Tuning a minibinder against an SDR family oxidoreductase

The target was an SDR family oxidoreductase from Actinomycetes: MAPPGGRVHERGPRPGLHGDLPRRLRGLTRTERDARSRRTNATHERNEPTQRTNRRRGGVVTEQLVDLTGKIVVVTGAAQGQGAEHARLCARLGARVVLTDLEASAVRAVADEIGPAALGLALDVGSENAWREVMEEVRERFGRVDVLVNNAAAYRKVPLAELSEKELLTTLQINLVGPVLGIKAVTPLMSEHGGSVINISSTAGLNGYEGGLAYSASKFGLRGASRSAAKELGPLGIRVNCICPGPIDTAMISEETRSGGGAVAHLPIPRPGRPAEVSALVAFLASDAGSYCTGQDFVVDGGQTA

The starting design was a 69-residue minibinder: SIPVTKISDDIRVYYDDNGNKLVLYLPPDADTDDVLERIRVEYDEDGNKQILYDDDDGDDDDIILYQYI

Structure prediction before any mutation:
């Protein structure tokens, strides 16, 4: 019956939280990150009983600041682009990942590429019934959700005079209502142990753009919903944060923009961001390293909104 | 003849030759091939993809095209 006397820390102060970051995820290719993560993870373990010092050389400790081992991570819009990269990185960091997207075959192809840690499911994020069905399958297979990444979104540039009510409502349904339905759907699977919800907003949720009224409204609204959810769910140990990316190098940008021309030429970091640079924030907020972050916006935009 | 996946009565998913995902919100009876022939992809000054639909012969207000991110 001994009390936990002698435990200086349960989930322990993570050493990396004191500003010691021996490895950074930024600037690494996906292949380079995989190799490094694999090397540092393979030694974990301090198969401890506590011999955390018995494998060290010269006092160097090779711990991963961001570790998703054992976490169940759900990612929406995961069949391509940033969502697929979020899923890949989380899997490389030890998570089991449920990838979702509108088309089952596309998202299952990405899940197959990732391997046994991944499961692909069809999901229309704008449908409450679809969320319920997906979460029932997740409950049956895993019994919990630790992380939800609300990445799915729709975008179209449209002049105000041509923006119909139907298109406006459809944009809001996908980009705002969808994430809210997702938060509702995962909460019963998070509430016993806590979790992390990461809503992918945009710099269009921080500033308005010509032709972007519906998109900006949805992305501004998502930040508001995130702050409300963070306050309500915080007592359950559930954190809710937004990431606000600027221009990101995906298959959707022109070659001129990819090489640092056009509108990105004027950014403080004059290039588009890489999907992995957004995924690094996703992984941080998903992990215990982000355990004191909730209700906030995390901008990754090359200085666009500064 | 373009590979298009029907998700529901209103929703179609299509991947163009460049791998861009397009989500079409259409009336159930819309001619998907006709809609796809009228789509152009351009990039705006910020480098963002802009999907345009040529509807010079009528008002197709019920047709909504999205890039799904």
């Amino acid at each position: 019956m001994a009390p936990p006397g002698g435990r200086v820390h349960e989930r322990g102060p993570r050493p990396g939280l004191h500003g010691d970051l021996p490895r950074r995820l930024r600037g690494l290719t996906r292949t380079e990150r995989d190799a490094r993560s694999r090397r540092t993870n393979a030694t974990h373990e301090r198969n401890e009983p506590t011999q955390r010092t018995n494998r060290r050389r010269g006092g160097v400790v090779t711990e991963q600041l961001v570790d998703l081992t054992g976490k169940i991570v759900v990612v929406t819009g995961a069949a391509q682009g940033q969502g697929a990269e979020h899923a890949r990185l989380c899997a490389r960091l030890g998570a089991r990942v449920v990838l979702t997207d509108l088309e089952a075959s596309a998202v299952r192809a990405v899940a197959d590429e990732i391997g046994p840690a991944a499961l692909g499911l069809a999901l229309d994020v704008g449908s409450e019934n679809a969320w319920r069905e997906v979460m029932e399958e997740v409950r049956e297979r895993f019994g919990r959700v630790d992380v939800l990444v609300n990445n799915a979104a729709a975008y179209r540039k449209v002049p105000l005079a041509e923006l119909s009510e139907k298109e406006l409502l459809t944009t809001l349904q996908i980009n705002l209502v969808g994430p809210v339905l997702g938060i509702k759907a995962v909460t019963p699977l998070m509430s016993e142990h806590g979790g992390s919800v990461i809503n992918i907003s945009s710099t269009a949720g921080l500033n308005g753009y010509e032709g972007g009224l519906a998109y900006s409204a949805s992305k501004f609204g998502l930040r508001g919903a995130s702050r409300s959810a963070a306050k309500e769910l915080g007592p359950l140990g559930i954190r809710v944060n937004c990431i606000c990316p600027g221009p990101i190098d995906t298959a959707m940008i022109s070659e001129e923009t990819r090489s640092g021309g056009g509108a990105v030429a004027h950014l403080p970091i004059p290039r588009p961001g890489r999907p992995a640079e957004v995924s690094a924030l996703v992984a941080f907020l998903a992990s215990d390293a982000g355990s004191y972050c909730t209700g906030q916006d995390f901008v990754v935009d090359g200085g666009q909104t500064a | 003849s373009i590979p298009v996946t029907k998700i529901s009565d209103d929703i179609r998913v299509y991947y163009d030759d460049n791998g861009n995902k397009l989500v079409l919100y259409l009336p159930p009876d819309a001619d998907t091939d006709d809609v796809l022939e009228r789509i152009r992809v351009e990039y705006d000054e910020d480098g963002n993809k802009q999907i345009l639909y040529d509807d010079d012969d009528g008002d197709d207000d019920d047709i909504i095209l999205y890039q799904y991110i």

The site on the target spanned loops, strands and helices. It offered hydrophobic side chains such as Leu102, Ile174 and Met252, acidic ones such as Asp101 and Glu103, and basic ones at Arg156, Lys157 and Lys166.

All structures and outcomes here were computed by modelling complexes and comparing their interfaces, and none was measured. Each step made substitutions in the template, meaning the best design so far, and was judged against it. The first template was the starting design, which could not be placed on the target with confidence.

Step 1. Bearing Asn18→Asp + Lys21→Gln, the binder was predicted to bind more strongly. A defined complex emerged, in which binder Gln21 lay against target Gln80 and hydrogen-bonded to target Asp101, while binder Asp18 only grazed target Ala251. An amide is a suitable donor for a carboxylate, but the two substitutions came together, so neither could claim the gain alone. This variant became the template.

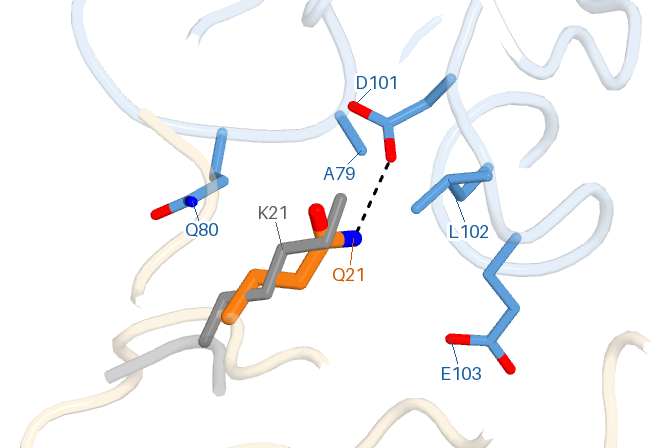
Binder Lys21→Gln, with the old side chain in gray, the new one in orange, and target residues including Gln80 and Asp101 in blue. Only one of the repeated predictions is pictured each time, with dashes for its possible hydrogen bonds; a bond that most other predictions lack is treated as absent in the text.

Step 2. The predicted binding verdict on Asp61→Glu + Tyr68→His was about steady. Binder position 61 lost a marginal contact with target Lys166. Binder His68 kept the backbone hydrogen bond to target Gln80, but rested on target Ala154 instead of Asp101, Leu102 and Ala152. The binder shifted and its Ile69 met target Met252, perhaps compensating for the smaller ring. The template was kept.

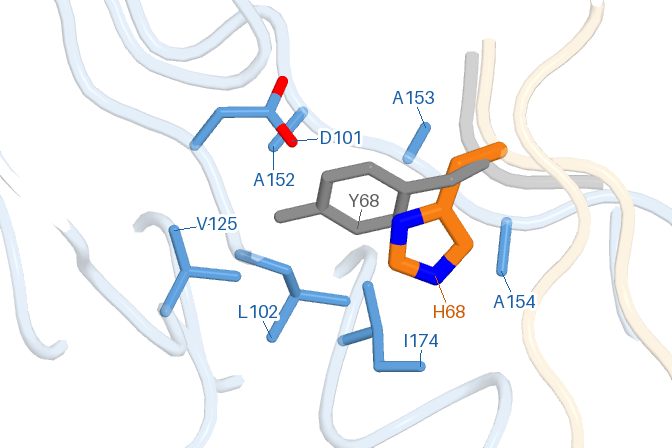
Binder Tyr68→His among target Asp101, Leu102, Ala152 and Ala154.

Step 3. Ile7→Trp + Asp46→Tyr + Lys49→Phe was predicted to be highly detrimental to binding. No reliable complex remained. In the template, binder Ile7 had touched target Leu102, binder Asp46 had engaged target Thr257 and Ala263, and binder Lys49 had paired backbones with target Met252. Bulky aromatics may have crowded these contacts, though their effects could not be separated. The variant was discarded.

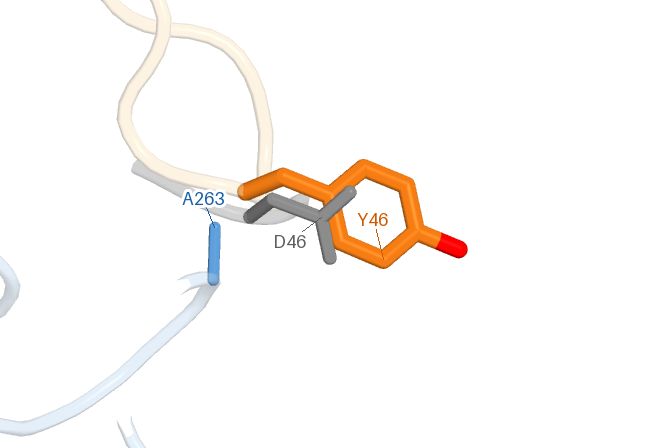
Binder Asp46→Tyr near target Ala263, with the variant laid onto the template's pose.

Step 4. With Leu26→Glu + Tyr66→Phe, the binder was expected to bind less strongly. Its placement became uncertain. Binder Tyr66 had rested on target Ala154 and Thr170, whereas binder Leu26 had made no lasting target contact. Phenylalanine preserves the ring, so a new charge in the binder's loop was a plausible cause, though the contacts did not show this. The template stood.

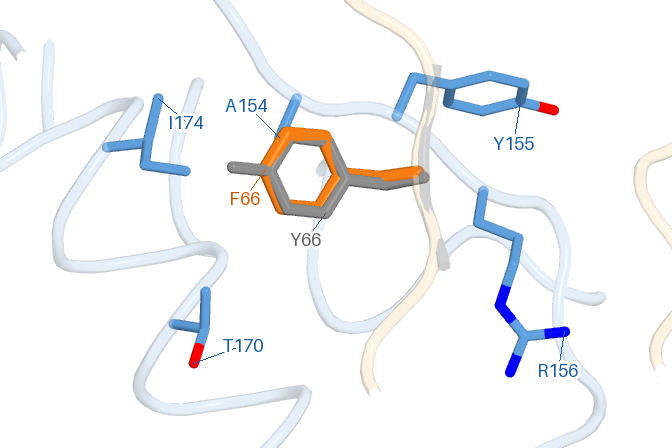
Binder Tyr66→Phe beside target Ala154, Thr170 and Ile174.

Step 5. For Asp18→Glu + Gln21→Leu + Tyr66→Phe, computed binding held roughly steady. Binder Phe66 lay against target Ala154, Thr170 and Ile174, suggesting that the hydroxyl was dispensable and that Leu26→Glu had been the liability in step 4. Binder Glu18 still only brushed target Ala251. Binder Leu21 gave up the hydrogen bond to target Asp101, and bonds to target Glu103 and Met252 disappeared elsewhere, at little net cost. Nothing was carried forward.

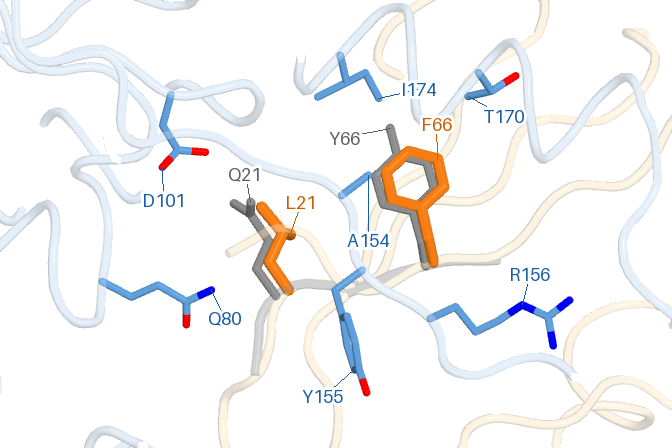
Binder Tyr66→Phe + Gln21→Leu with target Gln80, Asp101, Ala154, Thr170 and Ile174.

Step 6. Relative to the template, Val23→Ile + Tyr25→Lys + Tyr68→Leu was modelled as detrimental to binding. The binder no longer settled in a definite position. Its Val23 and Tyr68 had both contacted target Leu102, and its Tyr25 had leaned on target Thr170. Removing two rings and enlarging the valine may have spoiled this fit. The template was retained.

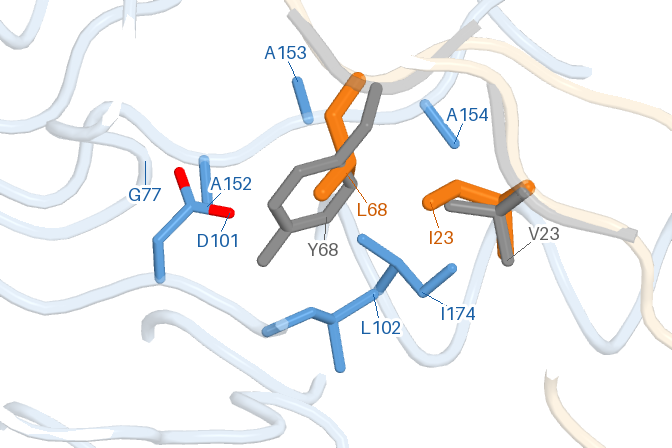
Binder Tyr68→Leu + Val23→Ile near target Asp101, Leu102 and Ala152.

Step 7. Carrying Gln21→Asn + Gln50→Trp + Gln67→Tyr, the binder was predicted to bind less strongly. The shorter binder Asn21 lost the hydrogen bond to target Asp101. Binder Trp50 spread from target Lys157 onto Val158 and Pro159, and binder Tyr67 preserved the backbone pairing with target Tyr155. However, the binder shifted, and its Lys49 parted from target Met252. The added contacts apparently did not repay these losses, and the variant was dropped.

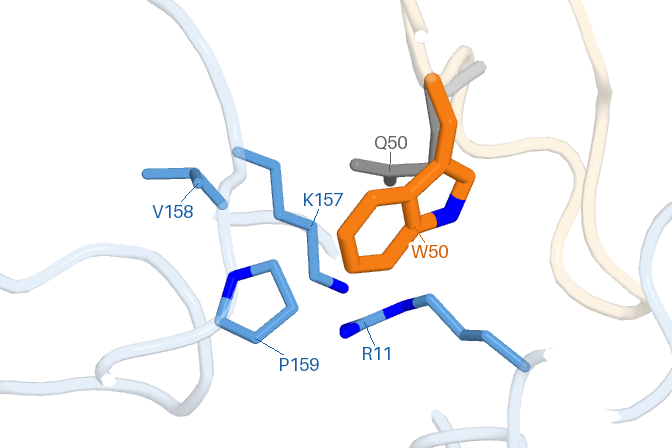
Binder Gln50→Trp by target Lys157, Val158 and Pro159, with the old binder laid onto the new pose.

Step 8. The computed verdict on Val13→Arg + Asn48→Leu was that binding worsened. No dependable pose was found. Binder Val13 had sat against target Leu102, while binder Asn48 had only skimmed target Met252. A long, charged arginine is a poor match for leucine, making it the likelier culprit, though it was not tested alone. The template stayed.

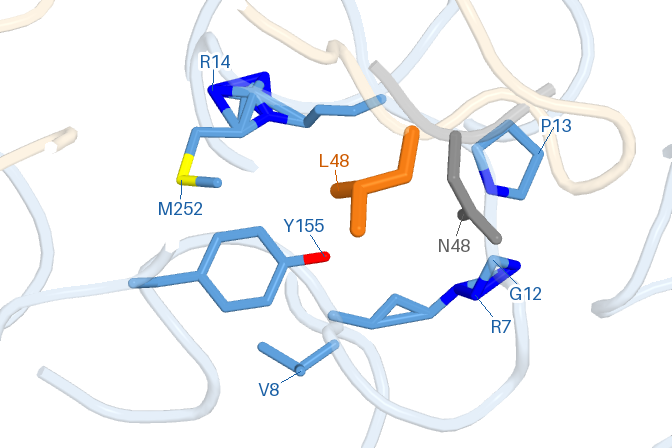
Binder Asn48→Leu with target residues including Tyr155 and Met252.

Step 9. Gly47→Met + Leu65→Phe was predicted to be about neutral for binding. Binder Met47 kept glycine's backbone pairing with target Ser254, an interaction that needs no particular side chain. Binder Phe65 lost a backbone hydrogen bond to target Arg156 and scarcely reached that residue. Neither larger side chain found substantial new packing, and neither was adopted.

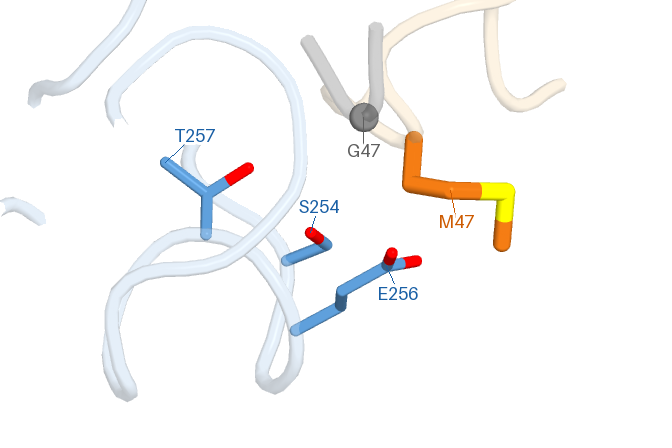
Binder Gly47→Met beside target Ser254, Glu256 and Thr257.

Step 10. Bearing Asn20→Gln + Asn48→Met, the binder was predicted to bind far more strongly. Binder Met48 nestled against target Met252, Pro3 and Pro4, nonpolar partners that plausibly suited its flexible, hydrophobic chain. Binder Gln20 exchanged firm contact with target Ala251 for light touches there and on target Gln80 and Met252. Elsewhere, binder Glu45 gained a salt bridge to target Lys157, and binder Lys49 a hydrogen bond to the backbone of target Ala251. Both substitutions entered the template.

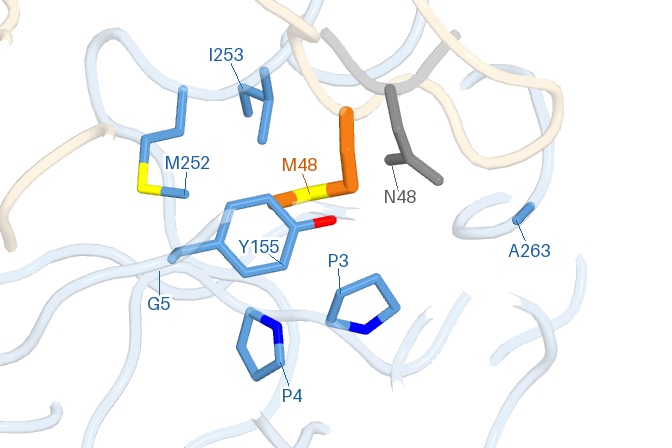
Binder Asn48→Met among target Pro3, Pro4, Tyr155 and Met252.

Step 11. For Asp18→Asn + Met48→Asn, modelled binding worsened. Binder position 18 remained at the fringe of target Ala251, but binder Asn48 kept only target Pro3, losing Pro4 and Met252. The salt bridge from binder Glu45 also vanished. This supported a role for the methionine, although the lost charge at position 18 might have contributed. The template was unchanged.

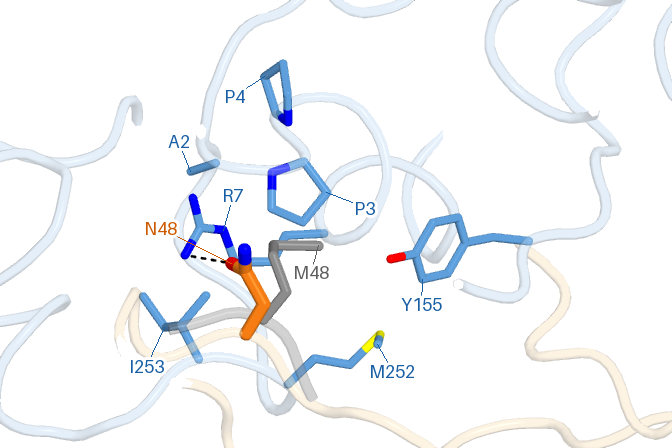
Binder Met48→Asn near target Pro3, Pro4 and Met252.

Step 12. Gly19→Leu + Gln20→Ala was expected to be severely detrimental to binding. The complex could no longer be modelled confidently. Both binder residues had made only glancing contact with the target around Gln80 and Ala251, too little to explain the loss. Glycine may have allowed a backbone shape that leucine disfavors. The variant was set aside.

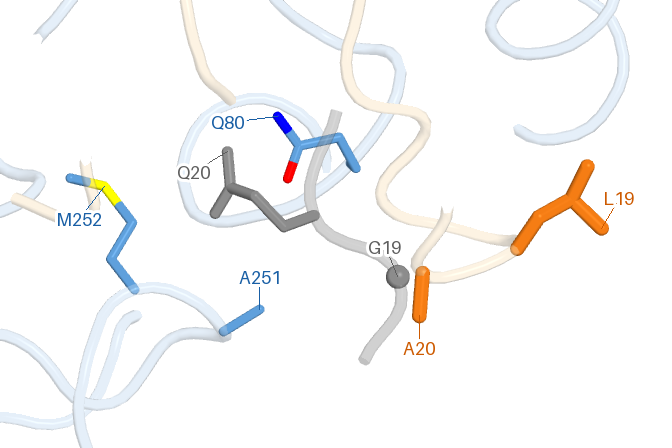
Binder Gly19→Leu + Gln20→Ala by target Gln80, Ala251 and Met252, with the variant laid onto the template's pose.

Step 13. With Tyr15→Phe + Tyr25→Arg + Gln67→Phe, the binder was computed to bind much more strongly. Binder Phe67 kept the backbone pairing with target Tyr155 and added contact with target Met252, whose sulfur-bearing chain suits an aromatic partner. Binder Phe15 reached target Glu103 as well as Ala106, and binder Thr5 hydrogen-bonded to that glutamate. Binder Arg25 held target Thr170 but released Ile174, so positive charge at position 25 was unlikely to explain step 6 by itself. The three substitutions shared the credit and joined the template.

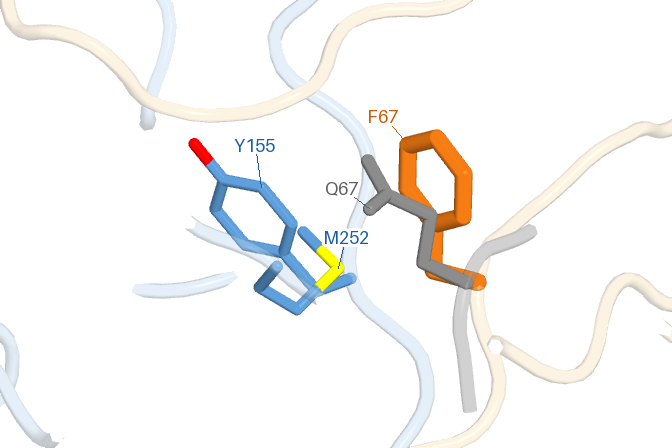
Binder Gln67→Phe beside target Tyr155 and Met252.

Step 14. The predicted verdict on Gln21→Asn + Lys49→Tyr was that binding worsened sharply. No trustworthy placement survived. Binder Gln21 had hydrogen-bonded to target Gln80 and Asp101, and binder Lys49 had both bonded to and lain along target Ala251 and Met252. A shorter amide and a rigid ring probably could not reproduce that arrangement. Neither was kept.

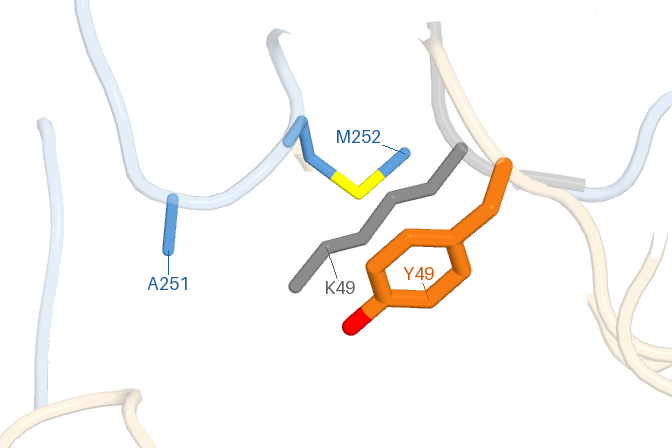
Binder Lys49→Tyr near target Ala251 and Met252, with the variant laid onto the template's pose.

The best design overall came from step 13 and carried Tyr15→Phe + Asn18→Asp + Asn20→Gln + Lys21→Gln + Tyr25→Arg + Asn48→Met + Gln67→Phe. Its interface was modelled with confidence, and its predicted binding far surpassed that of the starting design.

Its sequence was: SIPVTKISDDIRVYFDDDGQQLVLRLPPDADTDDVLERIRVEYDEDGMKQILYDDDDGDDDDIILYFYI

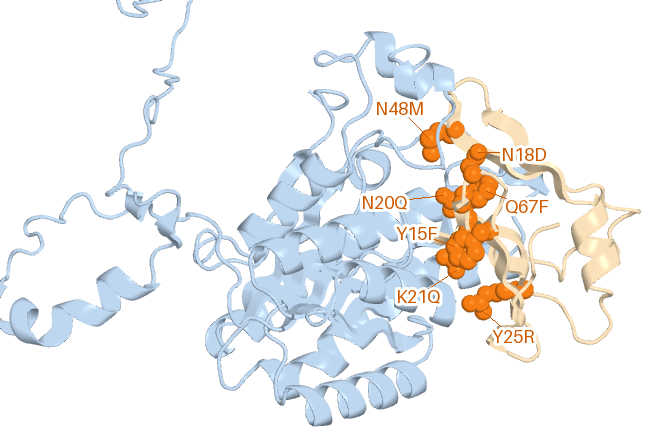
The whole final complex, with the target in pale blue, the binder in pale orange, and side chains that differ from the start as orange spheres.

The predictions favored a binder that paired its backbone with two stretches of the target: binder Gly47 and Lys49 with target Ser254 and Met252, and binder Phe67 and Ile69 with target Tyr155 and Ala153. Both large gains included added hydrophobic contact with target Met252, from methionine at binder position 48 and phenylalanine at 67. Around target Leu102 and Glu103, the favored binder had compact nonpolar residues at 7 and 13 and rings at 15 and 68. Either tyrosine or phenylalanine at binder position 66 suited target Ala154 and Thr170, while acidic binder residues 44, 45 and 62 complemented target Lys157 and Lys166. Glutamine at binder position 21 reached target Asp101, though leucine was tolerated in one combination.

The predictions disfavored binders with aromatics in place of Lys49, asparagine at 21, bulky or charged residues facing target Leu102, leucine at 19 or 68, or glutamate at 26. Each of these was seen only alongside other substitutions, so they are best treated as cautions.